The target was a 2-oxoglutarate-Fe(II)-dependent oxygenase superfamily protein from Pseudomonadota.

Target sequence: MLLATAAWPLAFDMYLLRFSVGDEIPPHQDQVNNGEHHRVNIILKHAKEGGLFICHDAIYDSSRIKYFRPDQSVHQVTKIIQGSRYVFSIGWNRKA

Starting minibinder: MEKLEVAGLTILVYDLSEDSVALIVYNPDGDAVFFYFDGDEVVKFSPNISEEAADAELERLLRR

Predicted starting complex, target first:
């Protein structure tokens, strides 16, 4: 769910994401046209099993806050085995 | 409580209980996003409120 970028500084996108059992994001790196892409994922609910965010070169990686460069870093979410995962995601681009 | 300051944003996440969380994101213009999540439900979502209003909502939840 894209929440709003016009009500905040124009540089931000925001999403609410839900992952159910069987969902996953395979290891990948995003492609961007210009600049640097930055993203913070905030884990609102962890899955009971699986659903782990893995990014070995994340800039900041705590239990609930994951800050990384999707354009430079391989990242993934392992398959949800049990429970649900909810994430509030904030992204922005920065000129190189 | 977890906190990150980045790109002019201040992100605060409060663990209210095992299964509930509050999120506040302040922007540099004095506005905020407030989330209260409990179980599998978004109990409250305020996508553009004042910092003062967001702080008041958080205080209410923490005082419970």
């Amino acid at each position: 769910m894209l929440l709003a970028t016009a009500a905040w500084p124009l540089a931000f996108d925001m999403y609410l994401l839900r992952f159910s059992v069987g969902d996953e994001i395979p290891p990948h790196q995003d492609q961007v046209n210009n600049g640097e892409h930055h993203r913070v994922n905030i884990i609102l609910k962890h899955a009971k099993e699986g659903g782990l965010f893995i990014c070995h070169d994340a800039i900041y990686d705590s239990s609930r806050i994951k800050y990384f460069r999707p354009d430079q870093s391989v990242h993934q979410v392992t398959k949800i085995i049990q429970g649900s995962r909810y994430v509030f995601s904030i992204g922005w681009n920065r000129k190189a | 409580m977890e906190k990150l300051e980045v790109a002019g944003l201040t992100i605060l996440v409060y663990d209210l209980s095992e299964d509930s969380v509050a999120l506040i994101v302040y922007n540099p213009d004095g506005d905020a996003v407030f989330f209260y999540f409990d179980g599998d439900e978004v109990v409250k979502f305020s996508p553009n409120i004042s910092e003062e209003a967001a702080d008041a909502e958080l205080e209410r939840l923490l005082r419970r």

All structures and binding effects here were computed, not measured, and the predictions may be mistaken.

The first design made the binder edits Asn27→Met and Phe37→Glu, and it ranked about level with the start, which remained the incumbent, or best design so far. Met27 lay against the target's Phe12 and Met14 instead of Trp8. Glu37 only grazed the target's Leu44 and Lys45, where the phenyl ring had covered both and Tyr86. Gains and losses may have cancelled.

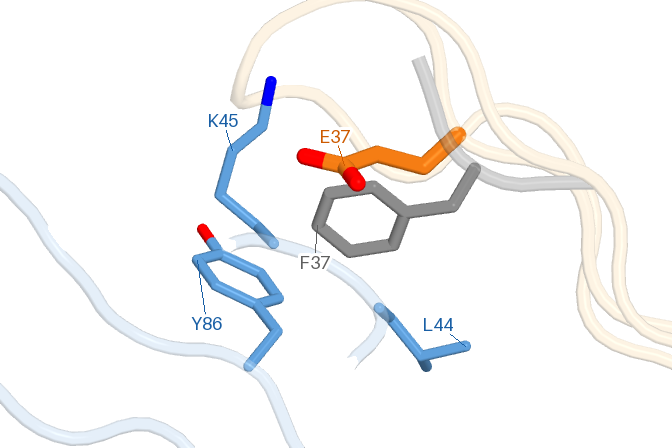
Phe37→Glu near target Leu44, Lys45 and Tyr86, with the old side chain gray, the new one orange and the target's residues blue. These views use one predicted model apiece and draw its polar contacts as dashes; the text counts only contacts that most of the models share.

With Asp31→Asn and Val33→Ile, the modelled interface improved, and this design became the incumbent. Position 31 had no lasting target contact in either form. Ile33, on the binder's fourth strand, kept valine's contacts with the target's Trp8 and Phe88 and also reached Met14. The gain could have come from fuller coverage of that nonpolar patch, from removing the charge at 31, or from both.

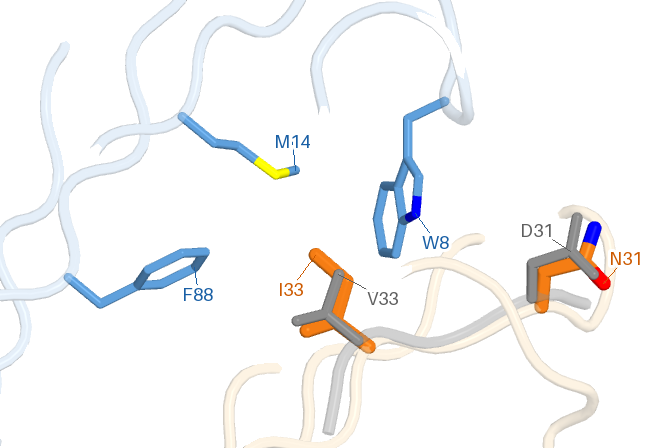
Val33→Ile and Asp31→Asn, with target Trp8, Met14 and Phe88.

Lys3→Glu alone was predicted to be neutral and was not kept. Both side chains merely brushed the target's Tyr60 and Ile65, which probably explains why reversing the charge mattered so little.

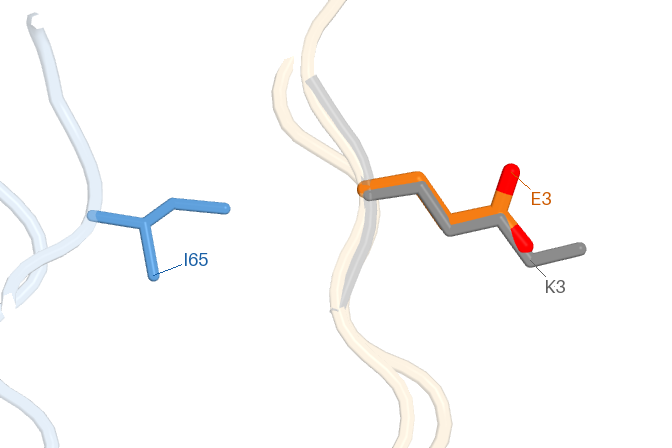
Lys3→Glu beside target Ile65.

Glu2→Asp with Val13→Asn lowered predicted affinity. Glu2, on the binder's first strand, had hydrogen-bonded to the target's Ser62 and the backbone of Arg64; the shorter aspartate bonded to Tyr60 and Ser62 and missed that backbone. Asn13 still met the target's Arg64 but gave up Ile42 and Ile65, nonpolar partners better matched to valine. Either loss could have been responsible.

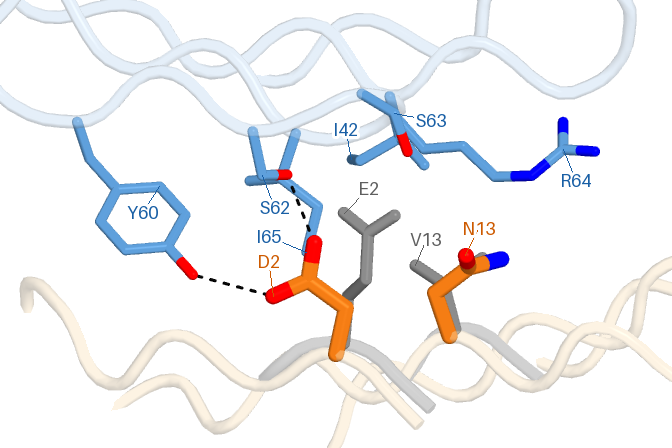
Glu2→Asp and Val13→Asn, with target Ile42, Tyr60, Ser62, Arg64 and Ile65.

Leu9→Ile and Leu12→Gln, both on the second strand, left predicted affinity about unchanged, and the incumbent stood. Ile9 stayed against the target's Phe12 but lost Trp8, while position 12 made no persistent contact before or after. Exchanging one branched nonpolar side chain for another at 9 seemed to be tolerated.

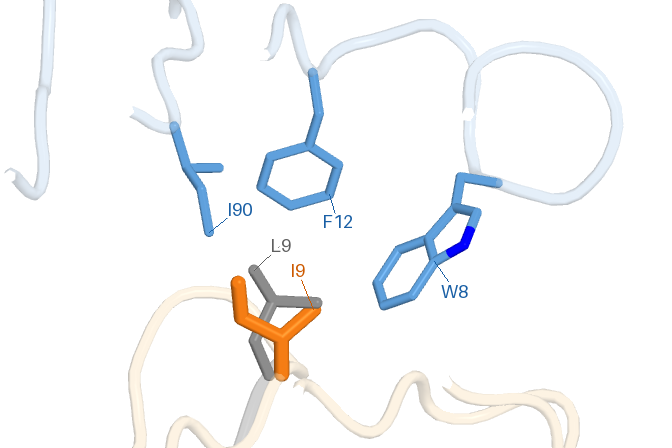
Leu9→Ile near target Trp8, Phe12 and Ile90.

The design carrying Ala7→Val and Val21→Tyr ranked far lower than the incumbent. Val7 touched the target's Phe12 and Trp92, as alanine had. Tyr21 hydrogen-bonded to the target's Arg64 but left Leu44, and the binder's Val13 and Asp15 stopped packing against that arginine. The large ring may have crowded its neighbours, though neither edit was tested alone.

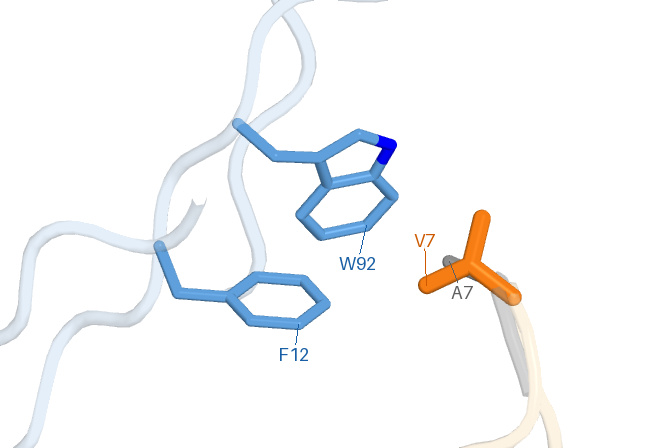
Ala7→Val beside target Phe12 and Trp92.

Glu2→Val on its own was predicted to be deleterious. Valine still rested against the target's Arg64 and Ile65, but the hydrogen bonds to Ser62 and the Arg64 backbone disappeared. Nonpolar contact alone apparently could not replace what the glutamate had supplied to this target loop.

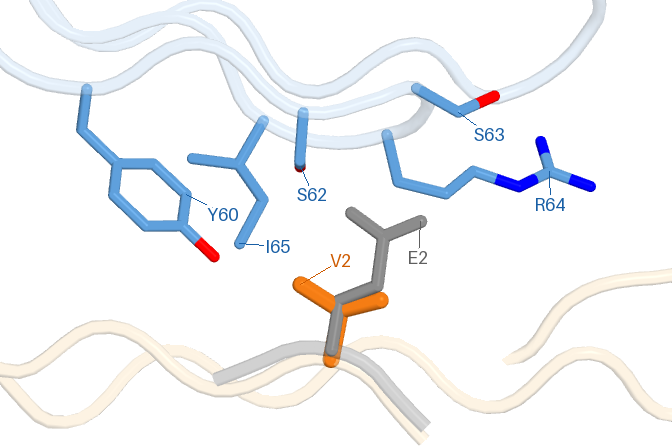
Glu2→Val with target Ser62, Ser63, Arg64 and Ile65.

When Glu2→His, Lys3→Val and Asp15→Trp were combined, the modelled interface deteriorated sharply. Neither His2 nor Val3 held a steady contact. Trp15 gave up aspartate's salt bridge to the target's Arg64, lying instead across Ile42, Leu44 and Arg64 and hydrogen-bonding to the Leu44 backbone. The binder shifted on the target, and its Leu4 came away from target Val40, Tyr60 and Tyr67. The new tryptophan contacts seemingly could not make up for a loosened first strand.

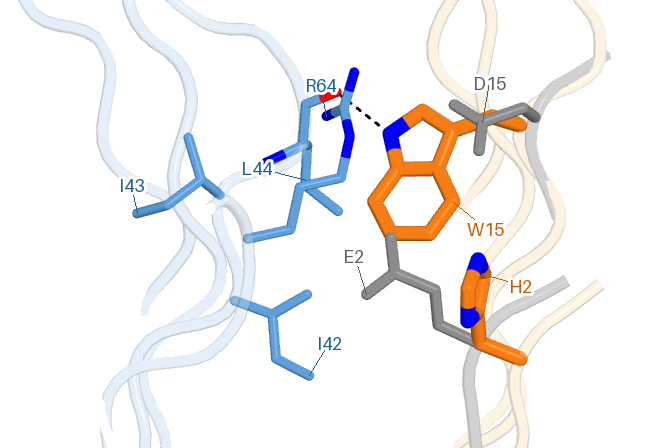
Asp15→Trp and Glu2→His, with the old binder laid onto the new pose, near target Ile42, Ile43, Leu44 and Arg64.

Glu2→Arg, Leu23→Thr and Phe37→Ile together made the binder less likely to bind, by the model. Arg2 hydrogen-bonded to the target's Ser63 in place of glutamate's two bonds, and brought a positive charge next to Arg64. Thr23 exchanged the target's Phe88 for Leu44, and Ile37 no longer reached target Tyr86. Charge repulsion and the loss of two aromatic partners were both plausible costs.

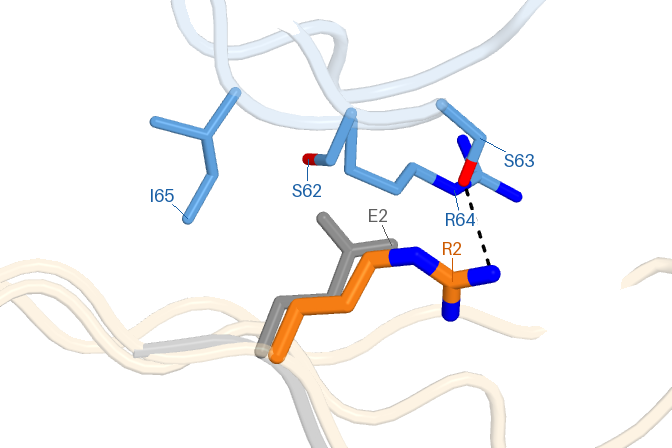
Glu2→Arg beside target Ser62, Ser63, Arg64 and Ile65.

The next design combined Lys3→Glu, Leu9→Ile and Phe35→Ile. Predicted affinity rose, and all three edits passed into the new incumbent. Glu3 remained at the fringe, Ile9 traded the target's Trp8 for Ile90 while keeping Phe12, and Ile35 kept target Phe88 but let go of Leu16 and Leu44. Nearby, the binder's Gly39 and Asp40 gained backbone hydrogen bonds to the target's Lys45 and Tyr86, respectively. A smaller residue at 35 may have let that loop settle. The other two edits had appeared in neutral designs, which makes Phe35→Ile a tempting explanation, but it was never isolated.

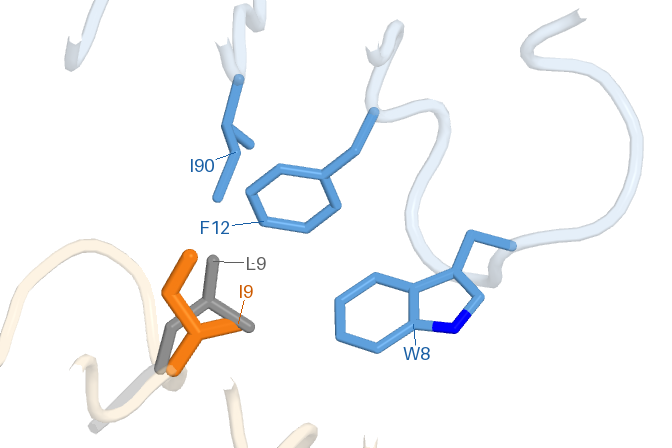
Leu9→Ile with target Trp8, Phe12 and Ile90.

After Leu4→Ile, Val21→Ile and Val25→Asn, predicted affinity fell steeply. Ile4 retained the target's Tyr60 and Ile65 but lost Val40 and Tyr67, whereas Ile21 sat more firmly against target Leu44 and Arg64 than valine had. Val25 had lain against the target's Trp8 and Ile90; Asn25 only skimmed Ile42, Phe88 and Ile90. An amide among such nonpolar groups has few hydrogen-bond partners, which may have been costly. The binder's Glu2 also lost its hold on target Arg64.

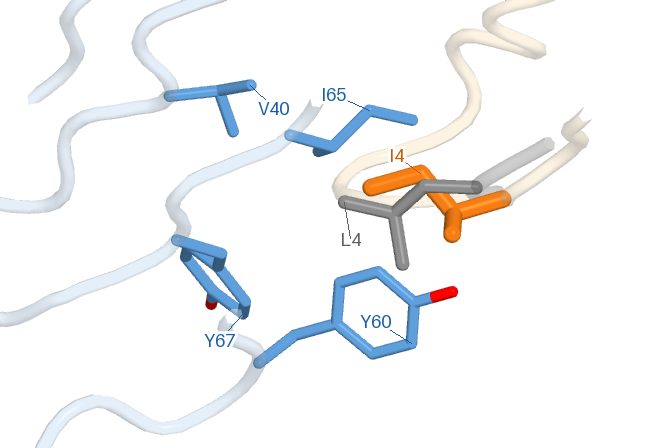
Leu4→Ile among target Val40, Tyr60, Ile65 and Tyr67.

Ile33→Val with Asn48→Gln ranked about the same as the incumbent, which was retained. This time valine reached the same target residues as isoleucine, Trp8, Met14 and Phe88, and loop position 48 had only glancing contact with Trp8 in either form. The extra carbon at 33 therefore appeared dispensable, at least in this background.

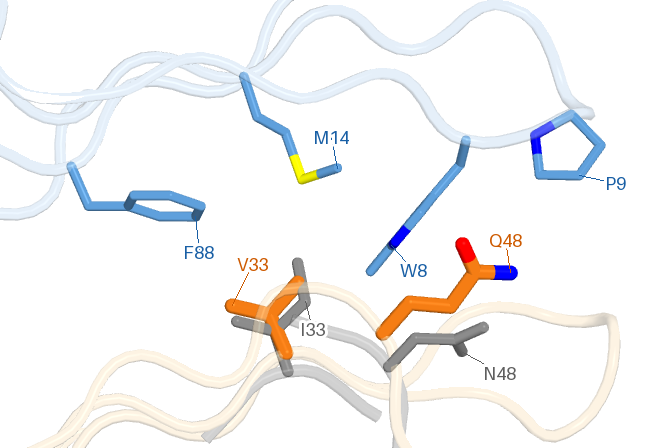
Ile33→Val and Asn48→Gln, with target Trp8, Pro9, Met14 and Phe88.

The single edit Val21→Gln, on the third strand, ranked lower. Valine had lightly touched the target's Leu44 and Arg64, while glutamine leaned on Arg64 alone. The binder's Glu2 also lost contact with target Ser63 and a hydrogen bond to the Ile65 backbone. As with tyrosine earlier, a longer side chain at 21 may have disturbed the fit around this target loop.

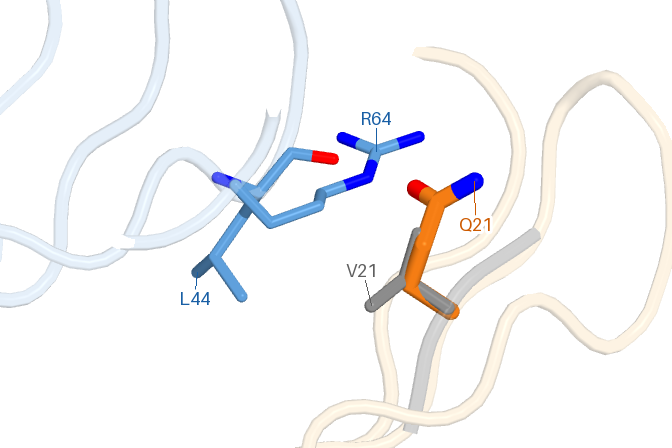
Val21→Gln near target Leu44 and Arg64.

Ala7→Arg paired with Ala32→Pro was predicted to be deleterious. Arg7, in a binder loop, met the same target residues as alanine, Phe12 and Trp92, and position 32 still just brushed target Trp8. Apart from the binder's Ile9 leaving target Ile90, the contacts offered little explanation. Proline lacks a backbone amide hydrogen and might have unsettled the fourth strand.

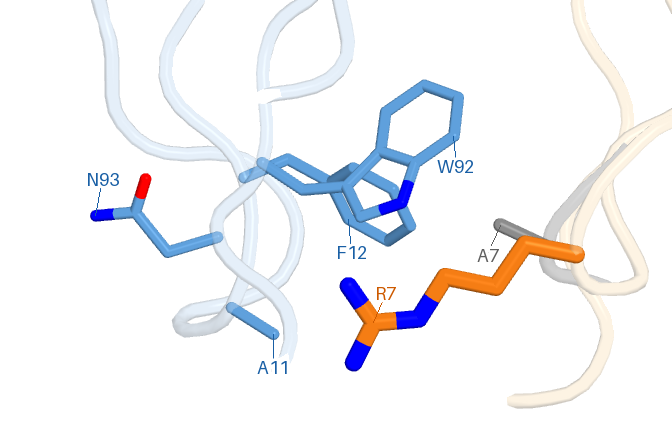
Ala7→Arg with target Ala11, Phe12, Trp92 and Asn93.

With Glu2→Trp as the only edit, the modelled interface deteriorated. The indole spread over the target's Ser62, Ser63, Arg64 and Ile65, but the hydrogen bonds to Ser62 and to the backbones of Arg64 and Ile65 were gone. Like the valine result, this suggested that polar bonding mattered more here than bulk.

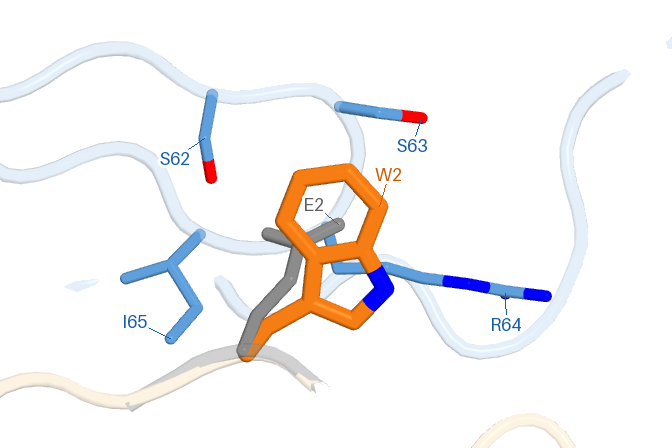
Glu2→Trp alongside target Ser62, Ser63, Arg64 and Ile65.

Asn27→Asp and Phe37→Tyr were jointly predicted to be neutral, and neither was carried forward. Asp27 kept the target's Trp8 and added Leu10. Tyr37 stayed with target Lys45 and Tyr86 but lost Leu44, and the binder's Gly39 lost its backbone bond to Lys45. The added hydroxyl found no hydrogen-bond partner on the target, and the small changes may have balanced out.

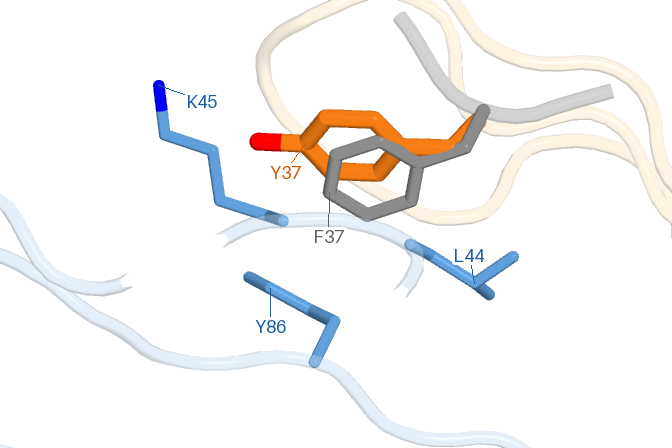
Phe37→Tyr beside target Leu44, Lys45 and Tyr86.

A design with Asp15→Tyr and Gly39→Trp was less likely to bind, by the model. Tyr15 lay against the target's Arg64 but, being uncharged, could not keep the salt bridge. Trp39 scarcely met target Lys45, to which glycine had made a backbone hydrogen bond. Each edit thus removed a polar link, and the binder loop may also have needed glycine's flexibility.

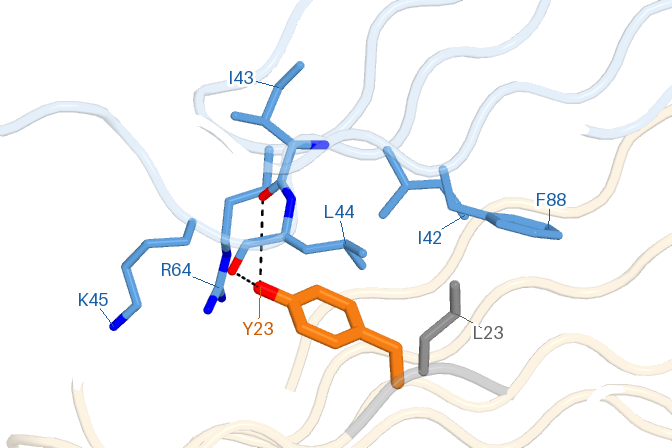
Leu23→Tyr, an edit from a separate design, with target Ile42, Ile43, Leu44 and Phe88.

Correction of order is needed for the two designs here: Ala7→Lys with Leu23→Tyr came just before that one, from the same incumbent, and ranked far lower. Lys7 kept the target's Phe12 and Trp92. Tyr23 hydrogen-bonded to the backbones of target Ile43 and Leu44 but lost Phe88, and the binder's Glu2 came away from target Arg64. The larger ring may have strained the fit, though the lysine could also have contributed.

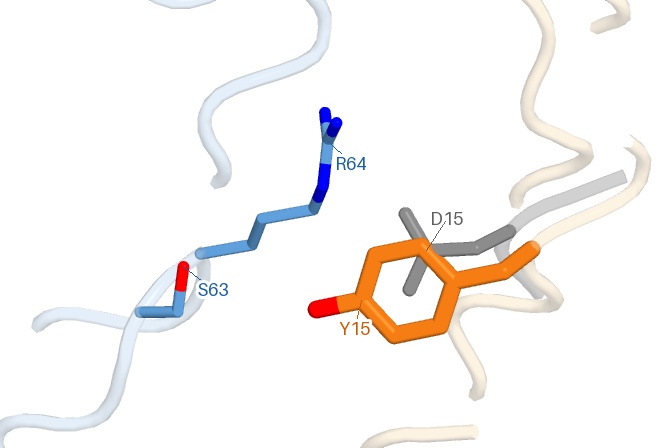
Asp15→Tyr near target Ser63 and Arg64.

Phe37→Leu alone was predicted to be beneficial and gave the new incumbent. Leucine kept the target's Leu44 and Tyr86 but no longer covered Lys45, which gained a salt bridge with the binder's Asp19. The binder's Ile35 also reached target Leu44, and its Asp40 added a hydrogen bond to Tyr86. The smaller side chain plausibly preserved the nonpolar contact while making room for these polar links.

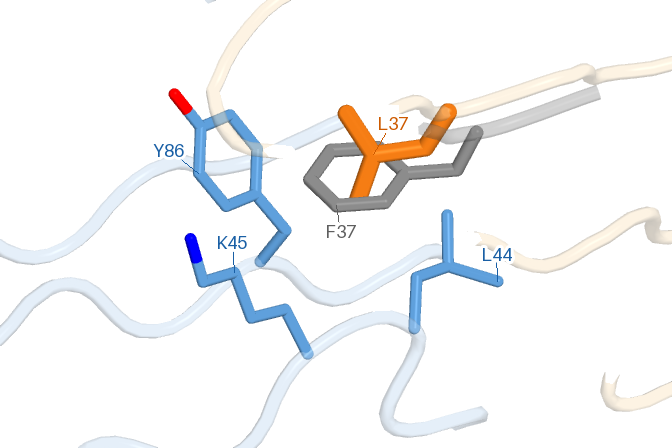
Phe37→Leu with target Leu44, Lys45 and Tyr86.

That design was the best overall. It carried Lys3→Glu, Leu9→Ile, Asp31→Asn, Val33→Ile, Phe35→Ile and Phe37→Leu, ranked far higher than the start, and had a confidently predicted interface.

Final minibinder: MEELEVAGITILVYDLSEDSVALIVYNPDGNAIFIYLDGDEVVKFSPNISEEAADAELERLLRR

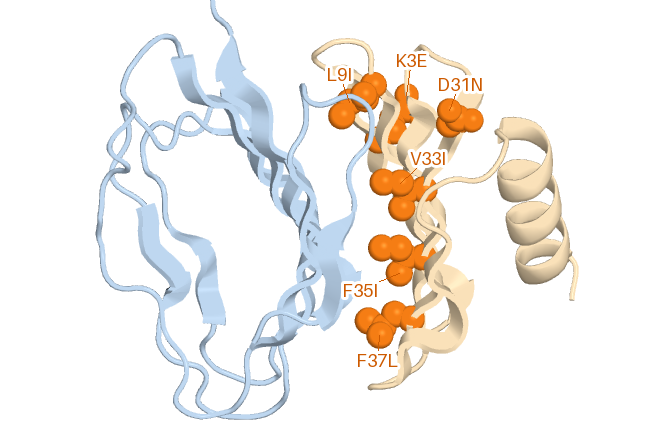
The whole final complex, with the target pale blue, the binder pale orange and the side chains that differ from the start as orange spheres.

The predictions favored a binder whose strands laid compact nonpolar side chains on the target's hydrophobic face, around Trp8, Phe12, Ile42, Leu44, Ile65, Phe88 and Ile90. On the binder, that surface comprised Leu4, Val6, Ala7, Ile9, Ile11, Val13, Val21, Leu23, Val25, isoleucine or valine at 33, Ile35 and Leu37. Leucine at 37 was the only gain traced to a single edit.

At the rim, the model preferred polar anchors: binder Glu2 bonding to the target's Ser62 and Arg64 backbone, binder Asp15 pairing with Arg64, and binder Asp19, Gly39 and Asp40 engaging the target's Lys45 and Tyr86. The clearest things to avoid were replacing Glu2 and putting glutamine at 21. With less certainty, because the edits came in groups, the predictions also disfavored aromatic rings at 15, 21, 23 or 39, larger residues at 7, polar ones at 13, 23 or 25, and proline at 32.